Fitting a nanobody to a charged protein surface

A surface rich in charged side chains is awkward to bind. Water already suits it well, so a binder has to repay each group it covers with an opposite charge or a hydrogen bond, while finding what nonpolar surface it can. Our target, a polyhydroxyalkanoic acid system protein from Gammaproteobacteria, poses this problem across a site made mostly of strands and loops, where acids lie among basic residues and the occasional hydrophobic one.

Target sequence: MATINIARSHQLPLDEIKQQAEQLAQNLIRRIGGKYRWQGDTVHYTYSGVKARIDCGEGDILIDIKLNFLASVFRGTIEEEVRETLDKHLA

Starting nanobody: QVQLVETGGGLVQAGGSLRLSCAASGNIYNFFRLGWFRQAPGKQRELVAAIRDDGIFMYADSVKGRFTISRDNTKGSVYLQMNSLKPEDTAVYYCAARGRIYTPNHRYYWGRGTQVTVSS

Predicted structure:
């Protein structure tokens, strides 16, 4: 029962921030597996014990990740991966 | 139409506190998100804090642990409690609401802003 909440500002057009959100989901899939789907401007990522919601907005991107008890041992690694991805692609 | 009016800004010494209020009118009950942005002179507007429609509170890293966003459902008001203020928090603070109802477009309604100045 761990939660990662990350909010970032950006200056990208909506279509470009959506590309970054999709890249983040693909990075998570590459590292730990799972799948994602779009719902409007939100990416929903799921994998065993992990649920993430990535909301793309005008001027921001909001990410929350919920980890069940078993997945919570990876909280630090997941949070660092997400932050590194955002830092690399967002100024 | 939605109108947002911020109050509570002012001049405060570093380490001090301020509480911002945002009074909302119009049909705000259908918002996806309510929040605060800020803009310092010569800088781009940045997110400070948001309340999402599912009740999740989100904060920029620079304000985590110091700022608290809250909401009064009976008054339709949004608040930002700002503690341990630093000179870099100096900015115009804007209340923002994003429409929720089945719109694929991101659209913010913006207040006029309230100045916060933190002296060293």

Nothing here is measured in a lab: the structures are computed, and each effect is judged from how a predictive model rates the interface. Numbering runs sequentially along each chain, without an antibody scheme. Mutations are always in the binder, and each mutant is built on the best design so far and compared with it.

We begin with R33Y and Y108H. In the binder's CDR1, Arg33 forms a salt bridge with target Asp60 and rests on Leu62, while Tyr108 in CDR3 lies against target Glu58. The pair is predicted to weaken binding. The model finds no reliable pose, so losing the positive charge beside Asp60 is only a plausible cause.

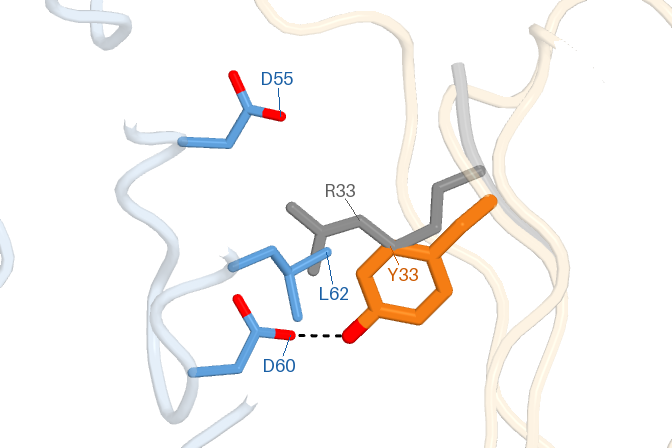
R33Y near target Asp55, Asp60 and Leu62, with the old side chain gray, the new one orange and target residues blue. In every panel, a dashed line is a polar contact in that particular model; some don't hold up in repeat predictions, and the text doesn't count them.

R33N and Y108A replace the same two residues with smaller ones. The modelled complex is about as tight as the starting one. Asn33 hardly reaches the target, and Ala108 makes a backbone hydrogen bond to target Glu58. Binder Arg98 now pairs with target Asp60, which may make up for the missing arginine. We keep the starting design.

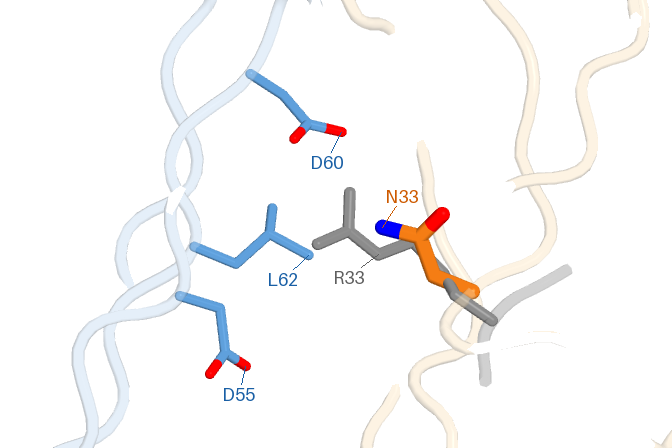
R33N with target Asp55, Asp60 and Leu62.

F57K changes a CDR2 phenylalanine that has no lasting contact with the target. With lysine there, predicted affinity is higher, and the mutation stays. Lys57 only grazes target Asn5, which explains little. Elsewhere, binder Phe37 settles on target Gly59 and binder Tyr108 on Asp60, so the benefit may be indirect.

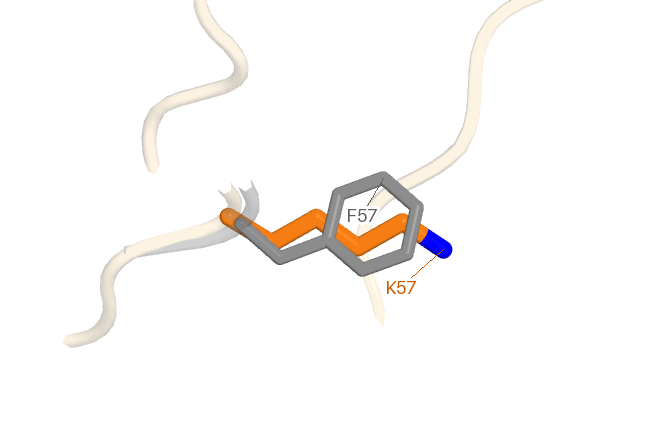
F57K, with no target residue near enough to draw.

In CDR3, Arg98 forms a salt bridge with target Asp41 and a hydrogen bond to the backbone of Cys56. Introduce R98K and the predicted binding improves, so it is carried forward. Lys98 keeps the salt bridge and drops the hydrogen bond. Its smaller charged tip may fit better, though the contacts do not show why.

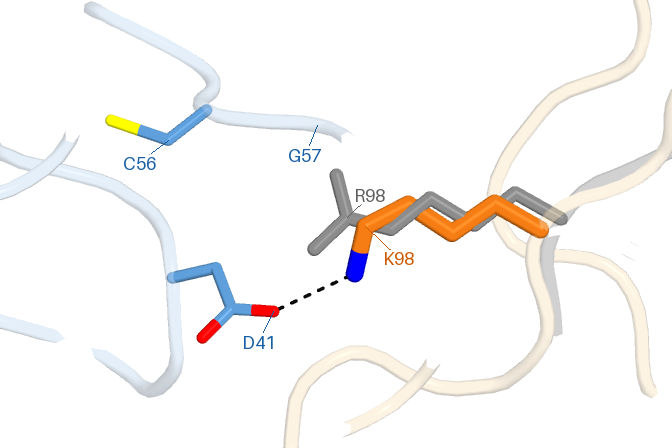
R98K with target Asp41, Cys56 and Gly57.

R52N alters a CDR2 arginine that bridges target Asp55 and Asp64 while sitting close to the like charges of Arg53 and Lys66. The affinity prediction goes down. Short, neutral Asn52 only brushes target Arg53 and Asp55. The salt bridges are apparently worth more than the repulsion costs, and Arg52 stays.

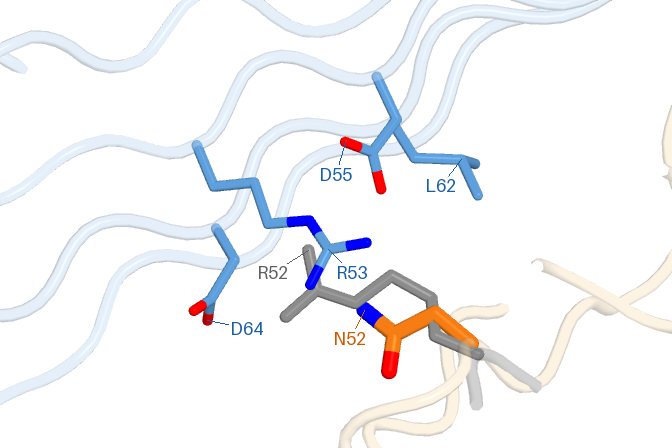
R52N with target Arg53, Asp55, Leu62 and Asp64.

R33W and A50Y put aromatic rings at two positions that touch target Leu62: Arg33, the partner of target Asp60, and little Ala50 in CDR2. Their predicted effect is to weaken binding greatly. No dependable pose emerges. Crowding around Leu62 and the lost charge are both candidates, and we cannot separate them.

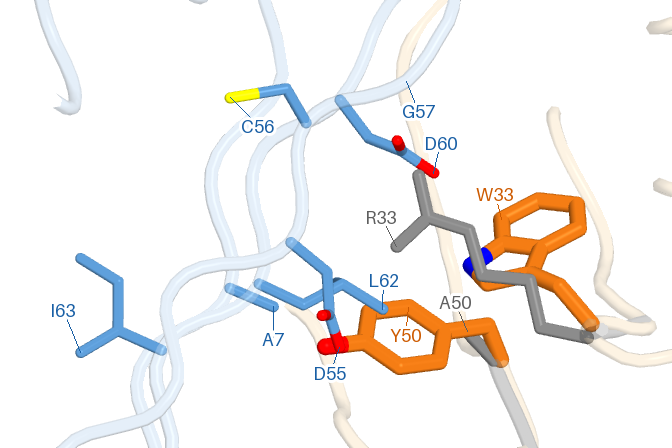
R33W and A50Y laid onto the earlier pose, near target Asp55, Asp60 and Leu62.

F32E and R33S change neighbors in CDR1, where Phe32 lies on target Arg53 and Asp55 and Arg33 pairs with Asp60. This complex is predicted to be far looser than that of the best design so far. Glu32 gains a salt bridge to target Arg53 but also faces Asp55, and Ser33 makes no stable contact. Binder Lys98 loses target Asp41 too. Making this loop more negative probably suits the nearby acids poorly.

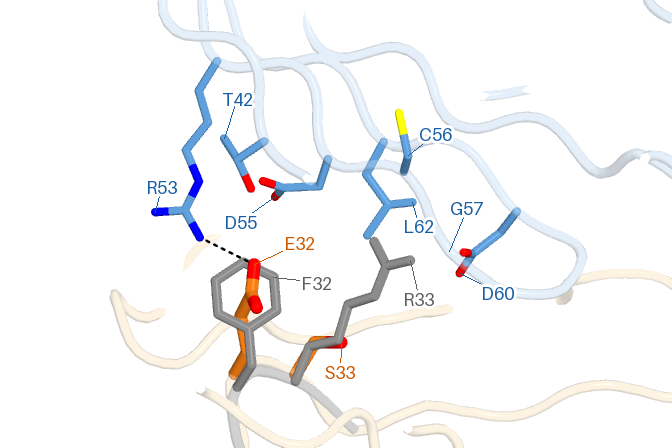
F32E and R33S with target Arg53, Asp55, Asp60 and Leu62.

P104D replaces a CDR3 proline that makes no consistent contact. Once it is in the sequence, computed affinity is essentially unchanged, and we leave it out. Asp104 also stays clear of the target, so the swap probably has little to disturb.

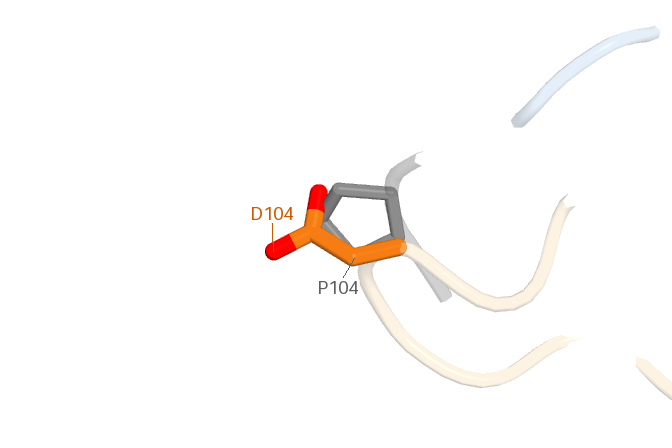
P104D, with no target residue within drawing distance.

K57Y and M58I come together in CDR2. Lys57 skims target Asn5, while Met58 spreads over Asn5, Leu62, Ile63 and Asp64. Make both changes and the model predicts a steep decline, with no trustworthy pose. Branched isoleucine may fit this strand surface poorly, or a ring at 57 may undo the earlier gain.

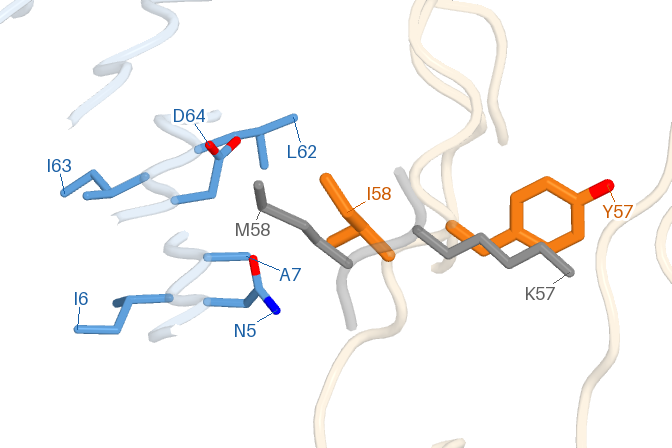
M58I and K57Y with target Asn5, Leu62, Ile63 and Asp64.

N105L and Y108H both fall in CDR3. Asn105 has no regular partner, whereas Tyr108 touches and hydrogen bonds with target Glu58 and Asp60. The call on predicted affinity is level, and neither is kept. Leu105 finds no partner, while His108 lies on target Gly57 and Glu58 and bonds to the latter's backbone. That tolerance hints that R33Y was the trouble in the first mutant, although the background differs.

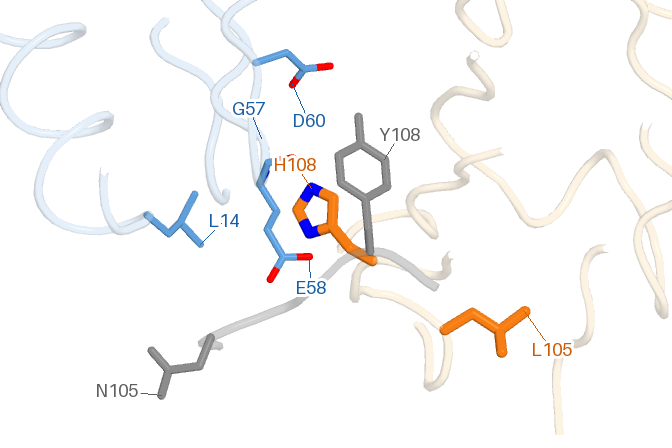
Y108H and N105L with target Leu14, Gly57, Glu58 and Asp60.

M58F and H106T change the methionine on the target's strands and a CDR3 histidine in faint contact with target Leu14 and Asp41. Together they are predicted to strengthen binding, and both are kept. Phe58 covers the methionine's patch and adds target Ala7, while Thr106 hydrogen bonds to target Asp41. Its neighbors engage too: binder Pro104 meets target Gly40, and binder Asn105 bonds to target Lys18 and Asp41. Broader packing, a better seated loop or both could be responsible.

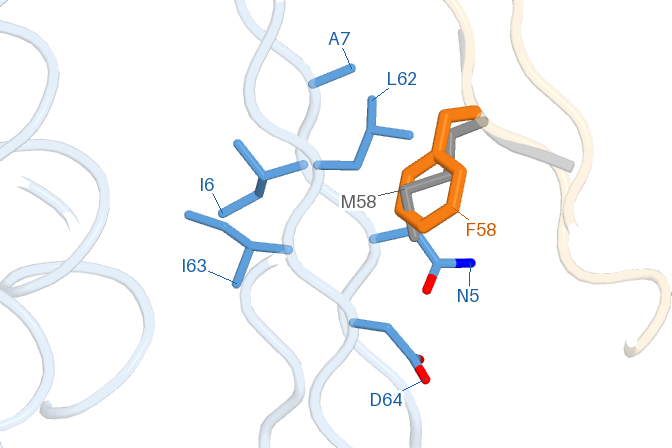
M58F with target Asn5, Ala7, Leu62, Ile63 and Asp64.

I56H alters a CDR2 residue in glancing contact with target Asn5, Asp64 and Lys66. The modelled complex is about as tight as before, so Ile56 remains. His56 rests on target Asn5 and Asp64 and hydrogen bonds to Asn5, but that bond may simply replace one to water.

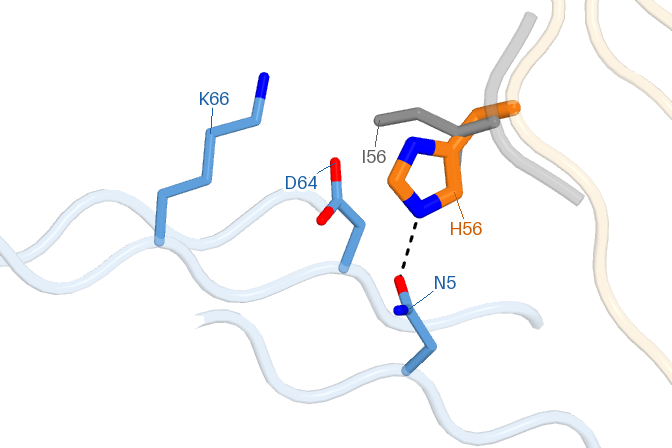
I56H with target Asn5, Asp64 and Lys66.

L34M changes a CDR1 residue without a target partner, and R107K a CDR3 residue that just reaches target Glu58. With both in place, expected affinity is about the same, and neither is adopted. Met34 and Lys107 engage as little as their predecessors, as one might expect of conservative swaps.

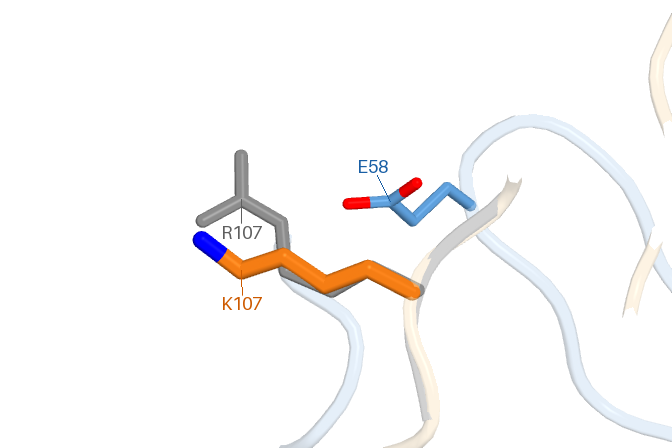
R107K with target Glu58.

I56L revisits the isoleucine beside target Asn5, Asp64 and Lys66. Introduce it and there is no real shift in predicted binding, so it is set aside. Leu56 sits against target Asn5 and Asp64, while binder Phe58 slips off target Ile63. This position seems fairly permissive.

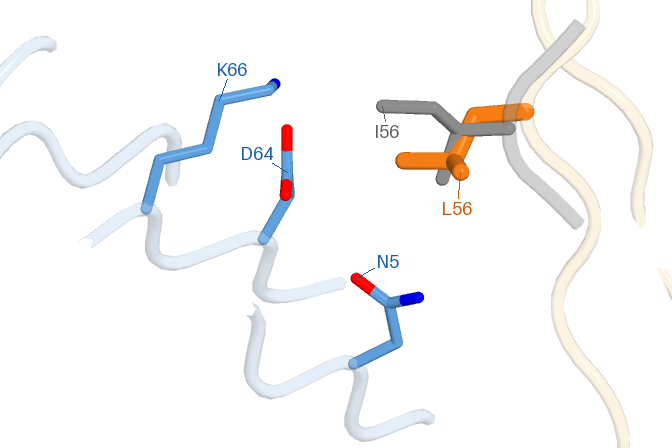
I56L with target Asn5, Asp64 and Lys66.

I101A trims a CDR3 side chain that brushes target Gln39, Gly40 and Arg53. Predicted affinity comes out flat, and the mutation is not kept. Ala101 is similarly loose beside target Gln39, Gly40 and Asp41, suggesting that the isoleucine contributes little.

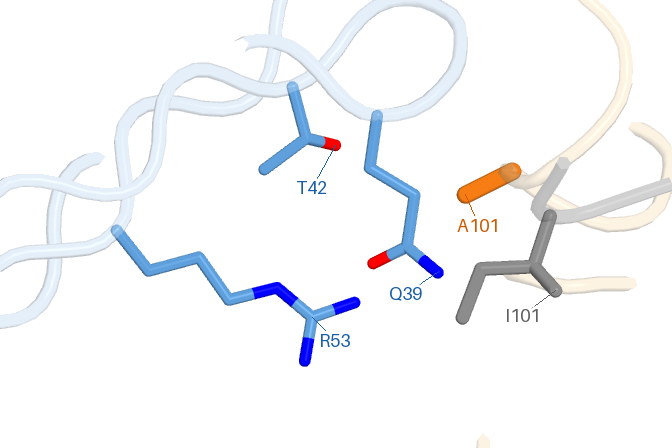
I101A with target Gln39, Thr42 and Arg53.

I101L changes that same isoleucine, and Y108F removes the hydroxyl from a tyrosine that lies on target Gly57, Glu58 and Asp60 and hydrogen bonds to the last two. The pair is predicted to strengthen binding and is carried forward. Leu101 remains peripheral. Phe108 keeps target Gly57 and Glu58, including the backbone bond, but leaves Asp60. A plain ring may be cheaper to bury here, though neither mutation is tested alone.

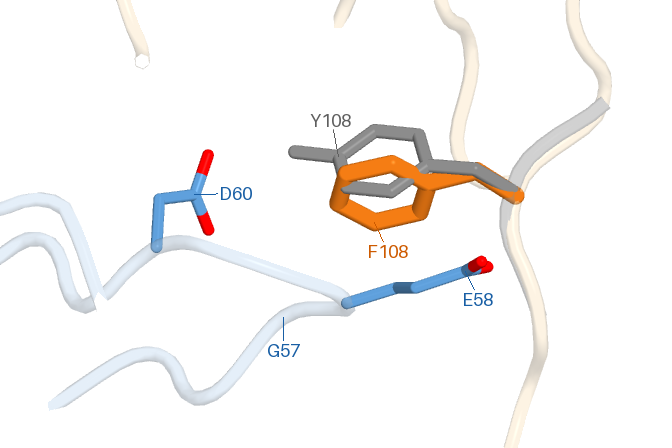
Y108F with target Gly57, Glu58 and Asp60.

P104D returns, now replacing a proline that rests on target Gly40. This complex is predicted to be less tight than that of the best design so far. Asp104 makes no lasting contact, and binder Asn105 loses its bonds to target Lys18 and Asp41. The swap that was neutral earlier probably matters now because this stretch of loop has docked, and rigid proline may hold it in place.

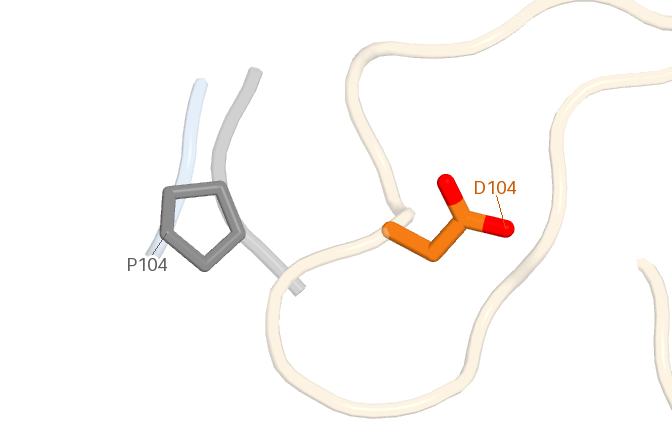
P104D, with the old binder laid onto the new pose and no target residue near enough to draw.

Next, P104D is paired with F108Y, changing the proline on target Gly40 and the ring on Gly57 and Glu58. With these in the sequence, computed affinity is lower. Tyr108 regains its hydrogen bond to target Asp60, but Asp104 is unengaged, and binder Asn105 and Thr106 lose backbone bonds to target Asp41. P104D alone could account for the decline.

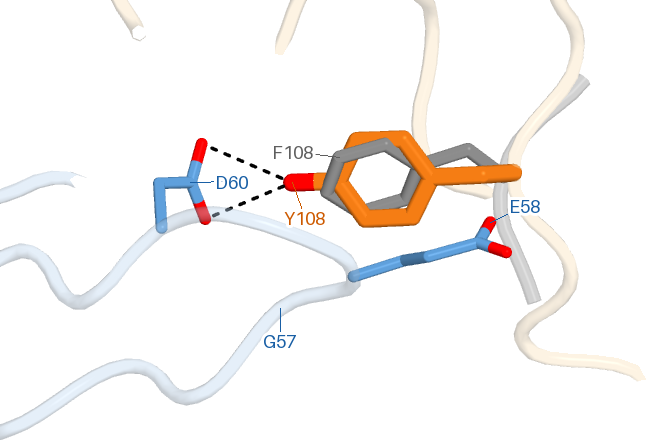
F108Y with target Gly57, Glu58 and Asp60.

N30G alters a CDR1 residue with no stable contact, and P104D again replaces the proline on target Gly40. Add both and predicted binding declines. Neither new residue holds the target, and binder Asn105 again loses target Lys18. The recurring loss points to the missing proline, so Pro104 stays.

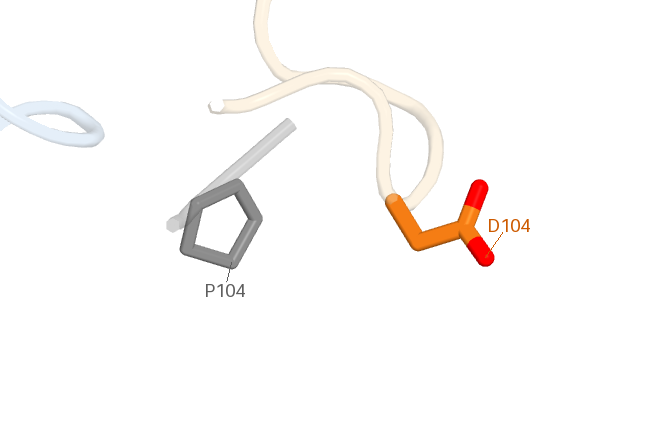
P104D, with the old binder overlaid on the new pose and no target residue within drawing distance.

The best design overall carries F57K, M58F, R98K, I101L, H106T and Y108F. Its interface is modelled with confidence, and it is predicted to bind far better than the starting nanobody.

Final sequence: QVQLVETGGGLVQAGGSLRLSCAASGNIYNFFRLGWFRQAPGKQRELVAAIRDDGIKFYADSVKGRFTISRDNTKGSVYLQMNSLKPEDTAVYYCAAKGRLYTPNTRFYWGRGTQVTVSS

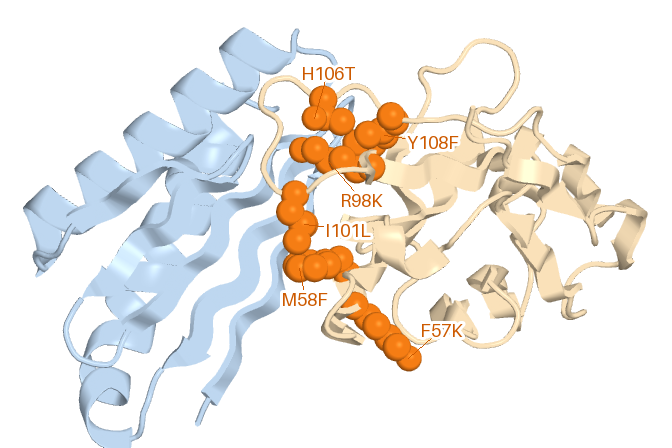
The final complex, with the target pale blue, the binder pale orange and side chains that differ from the start as orange spheres.

The predictions favor a binder that meets this target's acids with positive charge: Arg33 for target Asp55 and Asp60, Arg52 for Asp55 and Asp64, and Lys98 for Asp41. They favor phenylalanine at binder position 58, across the strand patch around target Ala7 and Leu62, and at 108, against target Gly57 and Glu58, although each arrived with a second mutation. In CDR3, they favor Pro104 on target Gly40, followed by small polar residues, Asn105 and Thr106, that hydrogen bond to target Asp41. Lysine is preferred over phenylalanine at binder position 57 for unclear reasons, while 56 and 101 tolerate some variety.

The predictions argue against neutralizing binder Arg52, removing Arg33 without another partner for target Asp60, or putting aspartate at 104 once that loop has docked. From paired mutations only, they also warn against bulky rings at binder positions 33 and 50, an acid at 32, and tyrosine at 57 with isoleucine at 58.